The target is a HAD-IB family hydrolase from Bacteroidota.

Target sequence: MPQQIAFFDFDGTITTKDTLLELAKFHKGKAGYLKGMLLLLPSLMGLKLGLTGSREAKEKFLHYFFGGMHKQSFEDLCLKFTHKKLESLLRKEAMDKLNWHRQQDHEIVVVSASAKNWVAPFCQLHEWKYITTALEIKNDCISGNLSGENCNGAQKAIRIKEVFDIGLYEKIFAYGDSRGDKEMLALATDAFYRKF

Starting antibody Fv, numbered sequentially along each chain: VH: QVQLQQPGAELVKPGASVKLSCKASGYNFTQRFMNWVKQRPGQGLEWIGNITSNPDFLNYNEKFKRKATLTVDTSSSTAYMQLSSLTSDDSAVYYCVRMRTNPTNGDYWGQGTLVTVSA VL: DIVMTQAAPSVSVTPGESVSISCRSSKSLLGSLALGLLYWFLQRPGQSPQLLIYRGSTIASGVPDRFSGSGSGTAFTLRISRVEAEDVGVYYCLQKFYFGRTFGAGTKLELK

Backbone model:
Amino acid sequence: MPQQIAFFDFDGTITTKDTLLELAKFHKGKAGYLKGMLLLLPSLMGLKLGLTGSREAKEKFLHYFFGGMHKQSFEDLCLKFTHKKLESLLRKEAMDKLNWHRQQDHEIVVVSASAKNWVAPFCQLHEWKYITTALEIKNDCISGNLSGENCNGAQKAIRIKEVFDIGLYEKIFAYGDSRGDKEMLALATDAFYRKF
Amino acid sequence: QVQLQQPGAELVKPGASVKLSCKASGYNFTQRFMNWVKQRPGQGLEWIGNITSNPDFLNYNEKFKRKATLTVDTSSSTAYMQLSSLTSDDSAVYYCVRMRTNPTNGDYWGQGTLVTVSA
Amino acid sequence: DIVMTQAAPSVSVTPGESVSISCRSSKSLLGSLALGLLYWFLQRPGQSPQLLIYRGSTIASGVPDRFSGSGSGTAFTLRISRVEAEDVGVYYCLQKFYFGRTFGAGTKLELK
């Protein structure tokens, strides 16, 4: 059988919104989220002006909203989020395309800078594969740091090539919505930018 | 066409281990998850876990994390489940199951392996 | 952990009549786009389970239209009209949500 594979970005491609931000809102409520975003404003401006790296800004966000949480409490939060909120964030057109690929017996892989903790439950429900960012656990707590590289930009392509021998596939589909998907899209025989 | 072949029965002693096989054919084995399901006589069905060609995509039901170990051999298109420290509660039929490509259809099920734990 | 409860361990029905089988979940199962969340299966004696209903209400390919599913949230019903001898077996509901699958304990359909 011809081998075909589809890589999907998660945030902004499968979802209508950034799921890390939505998780923070779910955790702290609207007021707590707005307070956090105001306190993180210097870091966000530094990122926008090119004075800080995207990893550093992301780690500051993670530290503020989730740092110090026991790993079990964080896992429970993520499961509640996926049960109660994630469904409302899914794009119908993206889900239709994912189901089309399943019907064609294509391999499906979600490739995301978002963490395994809330991406994996969604993928496991559908028996889709995933490549995600890992969060550091220190003393049984979320530290706010990443474990290893942020799965974005060139790292998406690197991680894909580490897991899959893409030369074995006759067709490679890729779906993305941002600059962080450029390298992943470049791997594809059929690339789709902001298709949904 | 998809086929999942399982041995019919295994007789094992308490405290021992057994390794159950599920040989798959009719599809690209590395592109799909293989699921395992337990059914004790007079009891319902219990999902044990699933695995695909890469161990990074291995999931267990919490109840079975210390009982079952799932592995695959991609060269033979065979999934394995090892059950350890067997007791009478482990006597059951064990199915391997693969999800169909179309969500309108049910999963493909093996015929099941009857494991009997007896002195 | 989601518990799936089928309160009736068995139901009896006269051939040609209708029967309903209930299933309740300990948590809401509604998921609009991710929903293949509730399934109904029939296991005939000596056979593997066979899918009847997916997404709570949609009939699987090759299943007679006398089978129907309904419900939402935490309460679900499988209805079988014009029951035939081939419908005898154990009916399971299944949730496919979070990290895994949880089956109900089953409801045996018997003919009077």

All structures and binding effects described here are computed, and none has been measured.

Candidate 1 changes heavy-chain Asn35 to Asp, heavy-chain Asn54 to Leu and light-chain Phe99 to Trp. Predicted binding is greatly reduced, and the starting design remains the baseline. The model cannot place the variant reliably, so only the old contacts offer clues. Asn35, in CDR-H1, hydrogen-bonds to target Glu127, which Asp would probably repel. Asn54 grazes target Val163, while Phe99 rests against target Leu79, Pro121 and Gln124. Any of the changes could contribute.

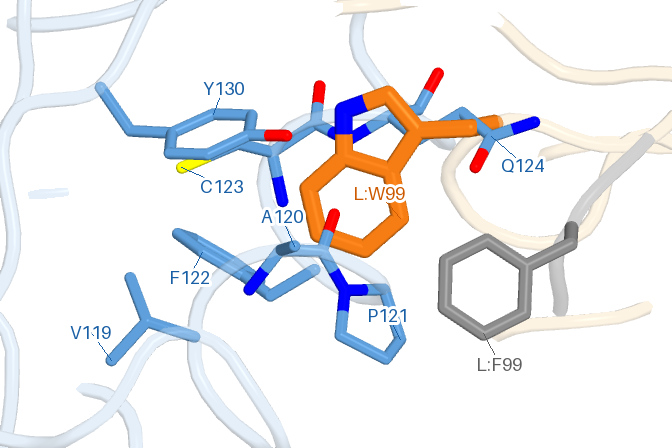
Light-chain Phe99 to Trp, overlaid on the earlier pose near target Pro121 and Gln124, with the old side chain gray, the new one orange and the target blue. Each close-up shows one of several predicted models, with close polar atoms joined by dashes; the description keeps to bonds found in a majority of the models.

Candidate 2 changes heavy-chain Phe33 to Ile, Asn35 to Asp and Phe57 to Leu. It is far less likely to bind, by the model, and again has no trustworthy pose. It gives up the rings lying against target Glu127 (Phe33) and target Lys129 and Tyr130 (Phe57). Sharing Asp35 with candidate 1 strengthens the suspicion of charge repulsion without isolating it.

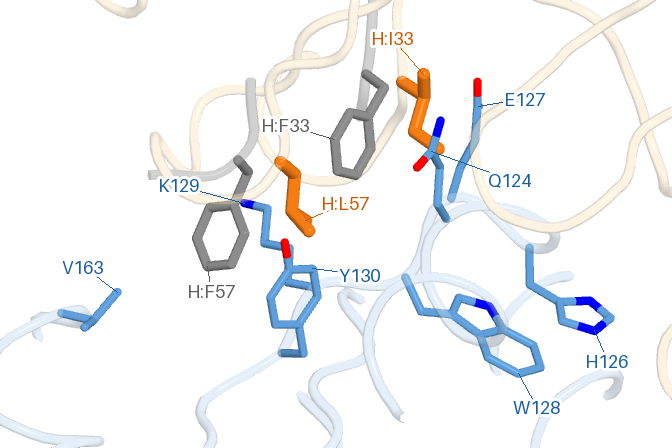
Heavy-chain Phe57 to Leu and Phe33 to Ile, overlaid on the earlier pose near target Glu127, Lys129 and Tyr130.

Candidate 3 changes heavy-chain Thr52 to Ser, heavy-chain Phe57 to Ala and light-chain Ser32 to Arg. Predicted binding is essentially unchanged, and the baseline stays. The smaller CDR-H2 side chains keep only faint contact with target Lys129 and Tyr130. In CDR-L1, Arg32 lies against target Glu87 and hydrogen-bonds to it through its own backbone, where Ser hardly reached. Gains and losses may cancel.

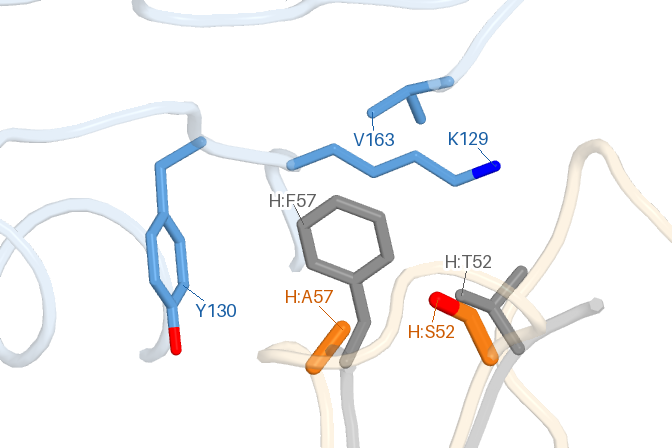
Heavy-chain Phe57 to Ala and Thr52 to Ser, with target Lys129 and Tyr130.

Candidate 4 changes heavy-chain Phe33 to Tyr, in CDR-H1. The predicted effect is neutral, so Phe stays. The ring still meets target Glu127, and the added hydroxyl hydrogen-bonds to target Gln124. That bond may only repay the cost of taking the polar groups out of water.

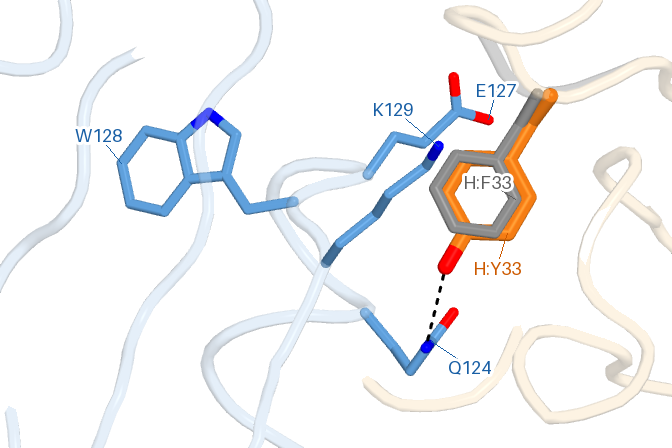
Heavy-chain Phe33 to Tyr, with target Gln124 and Glu127.

Candidate 5 changes heavy-chain Gln31 to Asn, in CDR-H1. Predicted binding is greatly improved, and this becomes the baseline. Like Gln, Asn rests against target Glu107, but it also hydrogen-bonds to the backbone of target Asp105. The shorter, less flexible side chain seems to hold its amide at a more useful distance. The gain comes even though light-chain Phe99 loses touch with target Pro121 and Gln124.

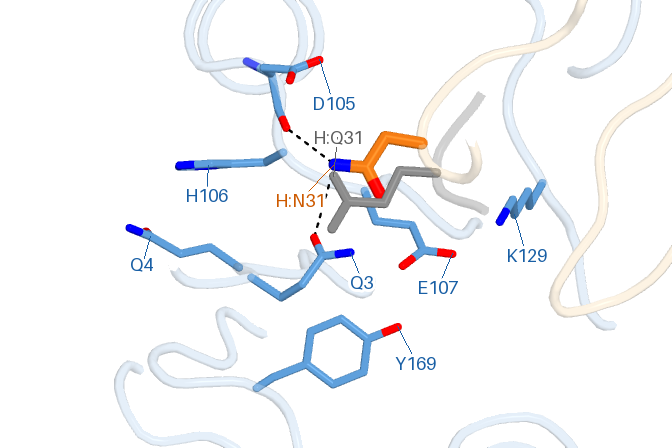
Heavy-chain Gln31 to Asn, with target Asp105, His106 and Glu107.

Candidate 6 changes heavy-chain Pro55 to Trp, in CDR-H2. The predicted effect is strongly negative, and Pro is kept. Pro sits against target Val163 and Phe164, whereas Trp finds no lasting contact. A hydrophobic patch might seem to invite Trp, but the compact proline ring may both fit better and hold the loop in shape.

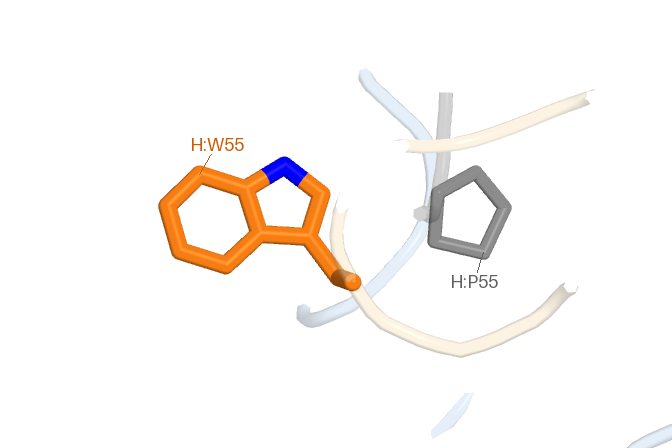
Heavy-chain Pro55 to Trp, with the old binder overlaid on the new pose and no target residue near enough to draw.

Candidate 7 changes heavy-chain Phe57 to Trp, light-chain Leu37 to Phe and light-chain Phe97 to Gly. It is more likely to bind, by the model, and all three changes enter the baseline. Trp57 keeps the contacts with target Lys129 and Tyr130, extends to Val163 and Phe164, and hydrogen-bonds to the Tyr130 backbone, as an indole can and a phenyl ring cannot.

In the light chain, position 37 moves from target Leu125 to His83, apparently taking over from Phe97, while Gly97 only brushes Leu125. Elsewhere, heavy-chain Asn28 gains a hydrogen bond to target Asp105, heavy-chain Phe33 reaches target Trp128, and the backbones of light-chain Ser32 and target His83 become hydrogen-bonded. This candidate alone cannot apportion the credit.

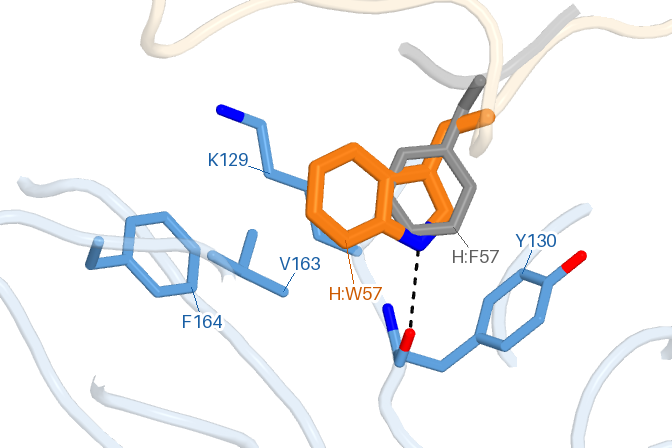
Heavy-chain Phe57 to Trp, with target Lys129, Tyr130, Val163 and Phe164.

Candidate 8 changes light-chain Leu29 to Val, Phe99 to Asp and Arg101 to Tyr. Predicted binding is reduced, and the baseline stands. Val29 sits closer to target His83, but Asp99 loses that residue and leaves a charge beside hydrophobic target Leu79. Tyr101, in CDR-L3, trades a salt bridge with target Glu127 for hydrogen bonds to Glu127 and the Gln124 backbone. Heavy-chain Asn28 also loses its bonds to target Asp105. New bonds from CDR-H3 to the target backbone at Arg102 and Gln103 apparently do not compensate.

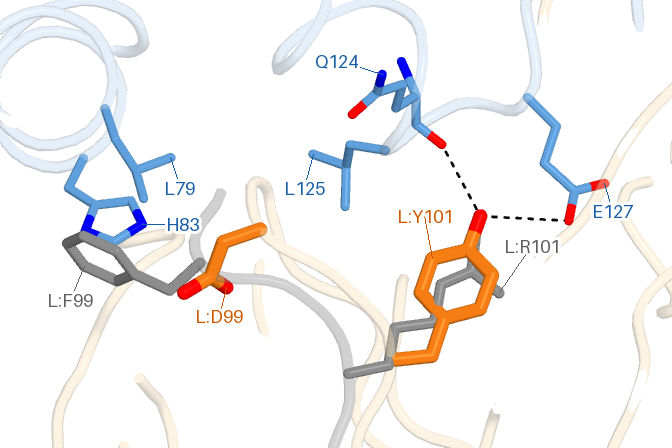
Light-chain Arg101 to Tyr and Phe99 to Asp, with target Leu79, His83, Gln124 and Glu127.

Candidate 9 changes heavy-chain Thr52 to Leu, in CDR-H2. The model makes it far less likely to bind, so Thr stays. Both side chains touch target Lys129, but with Leu the backbone of heavy-chain Thr30 loses its bond to that lysine, and heavy-chain Asn28 and Asn31 loosen from target Asp105 and His106. Since Ser was tolerated within candidate 3, the extra bulk may be displacing CDR-H1.

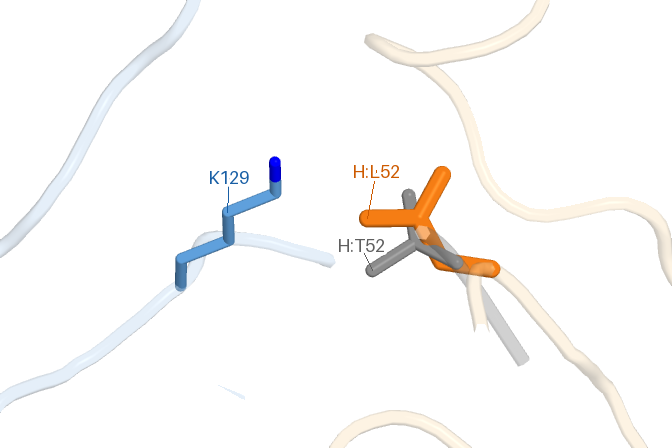
Heavy-chain Thr52 to Leu, with target Lys129.

Candidate 10 changes heavy-chain Phe33 to Tyr, heavy-chain Asp56 to Arg and light-chain Phe99 to Asp. The predicted effect is strongly negative, and none is adopted. Tyr33 keeps target Glu127 but loses Trp128. Arg56 drops the slight contact Asp had with target Tyr130, and Asp99 only skims target Leu79 and His83. Tyr33 was neutral on an earlier baseline, so suspicion leans toward the charge reversal near target Lys129 or the lost light-chain ring.

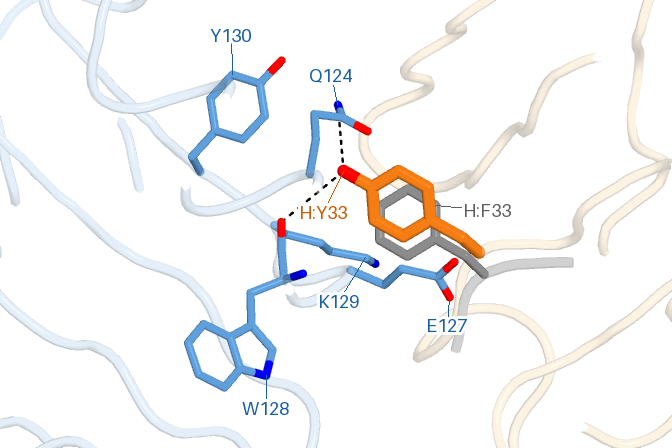
Heavy-chain Phe33 to Tyr, with target Glu127, Trp128 and Lys129.

Candidate 11 changes heavy-chain Thr101 to Arg, in CDR-H3. Predicted binding is about the same, and the baseline holds. Arg retains the contact with target Gln103 and adds a salt bridge to target Asp105. Meanwhile, heavy-chain Asn28 loses its bonds to that aspartate, so Arg may merely replace an existing partner.

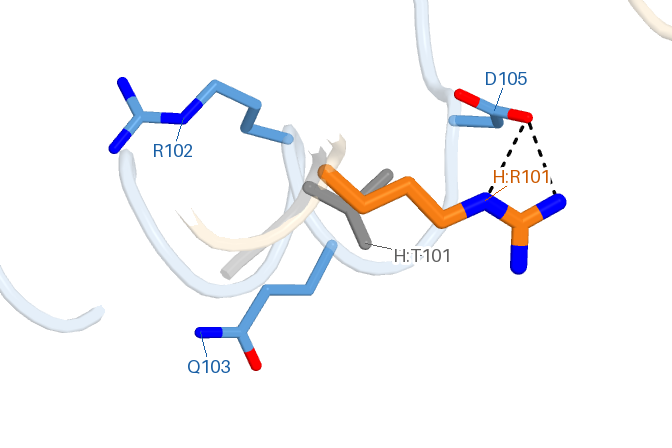
Heavy-chain Thr101 to Arg, with target Gln103 and Asp105.

Candidate 12 changes heavy-chain Trp57 to Val. Predicted binding is reduced, and Trp is retained. Val only grazes target Tyr130, giving up the backbone hydrogen bond and the spread across target Lys129, Val163 and Phe164. Neighboring heavy-chain Ser53 and Asn54 form new backbone bonds to Lys129, seemingly too little in exchange. This single change supports a real contribution from Trp57 in candidate 7.

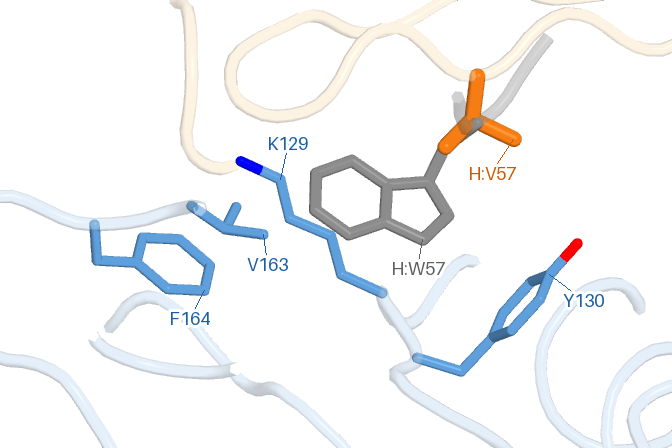
Heavy-chain Trp57 to Val, with target Lys129, Tyr130, Val163 and Phe164.

Candidate 13 changes heavy-chain Thr101 to Leu. By the model, it is about as likely to bind as the baseline, which stays. Leu leaves target Gln103 and makes only a glancing contact with target Arg102. With Thr, Arg and Leu performing alike, this position seems to contribute little.

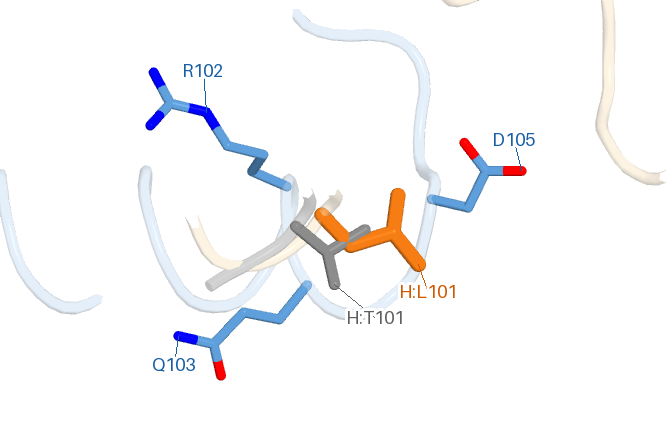
Heavy-chain Thr101 to Leu, with target Arg102 and Gln103.

Candidate 14 changes heavy-chain Asn54 to Trp, heavy-chain Asp56 to Leu and light-chain Tyr98 to Lys. Predicted binding is sharply reduced, and the variant is set aside. No dependable pose emerges. In the baseline, Asn54 and Asp56 only brush target Val163 and Tyr130. Tyr98, in CDR-L3, nestles among target Thr82, His83, Leu86, Pro121, Phe122 and Leu125 and hydrogen-bonds to Glu87. Putting a charge in this largely hydrophobic groove is a plausible cause, though the CDR-H2 changes may also matter.

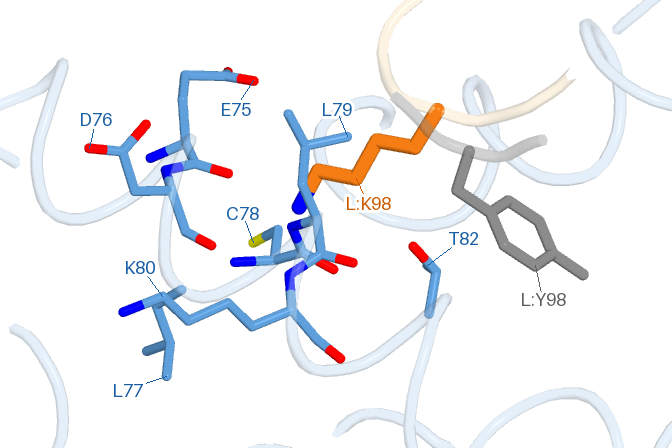
Light-chain Tyr98 to Lys, overlaid on the earlier pose near target Leu79 and Thr82.

Candidate 15 changes light-chain Tyr98 to Trp. The predicted effect is negative, so Tyr remains. Trp still touches target Thr82, His83, Phe122 and Leu125, but loses Leu86, Pro121 and the hydrogen bond to Glu87. The backbone bonds from light-chain Leu30 and Ser32 to target His83 also disappear. The groove appears to need the shape and hydroxyl of Tyr more than a larger ring.

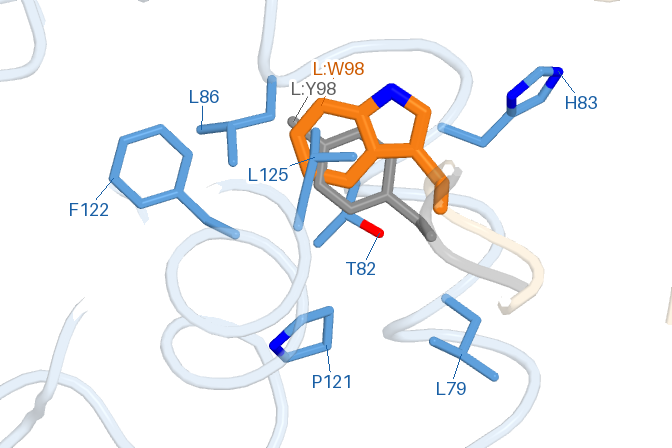
Light-chain Tyr98 to Trp, with target His83, Leu86, Phe122 and Leu125.

Candidate 16 changes heavy-chain Ser53 to Gly, light-chain Leu30 to Tyr and light-chain Phe99 to Val. It is much less likely to bind, by the model, and is not carried forward. Tyr30 keeps its backbone bond to target His83 and also leans against it. However, Gly53 lacks the hydroxyl that bonded to target Lys129, and Val99 no longer holds target Leu79 or His83. Either loss could matter, as could a more flexible CDR-H2.

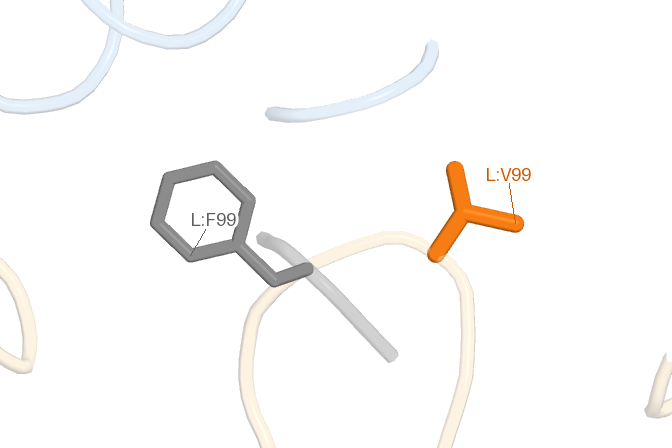
Light-chain Phe99 to Val, with the old binder overlaid on the new pose and no target residue within drawing range.

Candidate 17 changes heavy-chain Asn31 to Leu. Predicted binding is reduced, and Asn stays. In this baseline, Asn hydrogen-bonds to target Gln3 and the Asp105 backbone while touching His106 and Glu107. Leu lies against Asp105 and Glu107 but cannot make those bonds, and heavy-chain Asn28 loses its own bonds to Asp105. Taken with the result for Gln, this suggests that both short reach and polarity count.

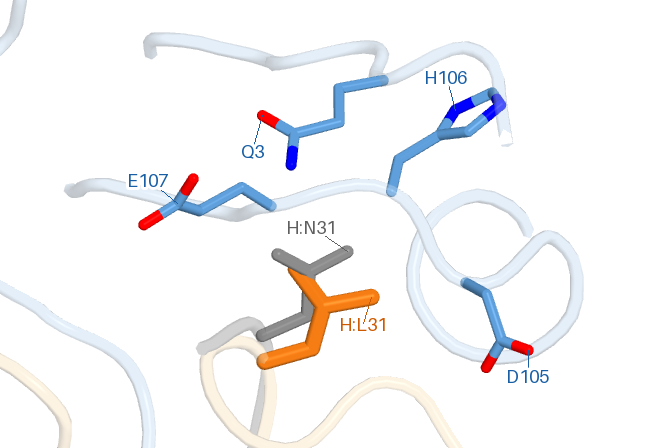
Heavy-chain Asn31 to Leu, with target Gln3, Asp105, His106 and Glu107.

The best design overall is candidate 7, carrying heavy-chain Asn31 and Trp57 and light-chain Phe37 and Gly97. Its predicted binding is greatly improved over the start, and its interface is modelled with confidence.

Final sequence: VH: QVQLQQPGAELVKPGASVKLSCKASGYNFTNRFMNWVKQRPGQGLEWIGNITSNPDWLNYNEKFKRKATLTVDTSSSTAYMQLSSLTSDDSAVYYCVRMRTNPTNGDYWGQGTLVTVSA VL: DIVMTQAAPSVSVTPGESVSISCRSSKSLLGSLALGFLYWFLQRPGQSPQLLIYRGSTIASGVPDRFSGSGSGTAFTLRISRVEAEDVGVYYCLQKGYFGRTFGAGTKLELK

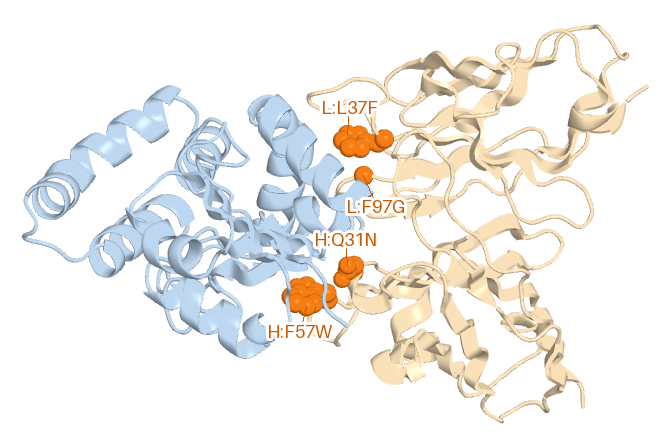
The whole final complex, with the target pale blue, the binder pale orange and the side chains that differ from the start as orange spheres.

Against this target, the predictions most clearly favor a short amide at heavy-chain 31 for the backbone of target Asp105, Trp at heavy-chain 57 across target Lys129, Tyr130, Val163 and Phe164, and Tyr at light-chain 98 in the groove between the target helices bearing His83 and Phe122. In the favored design, light-chain Phe37 and Phe99 add rings around target His83, although neither is tested alone. The target's acidic residues meet positive or neutral polar partners: heavy-chain Arg32 and Asn28 at Asp105, light-chain Arg101 and heavy-chain Asn35 at Glu127, and light-chain Arg55 at Glu87.

The predictions disfavor added bulk at heavy-chain 52 and 55 and at light-chain 98. Less certainly, since the evidence comes from combined changes, they argue against an acid at heavy-chain 35, a charge at light-chain 98 and replacing light-chain Phe99. Heavy-chain 101 is tolerant, and an added hydrogen bond or salt bridge brings no assured predicted gain, particularly where it displaces one already there.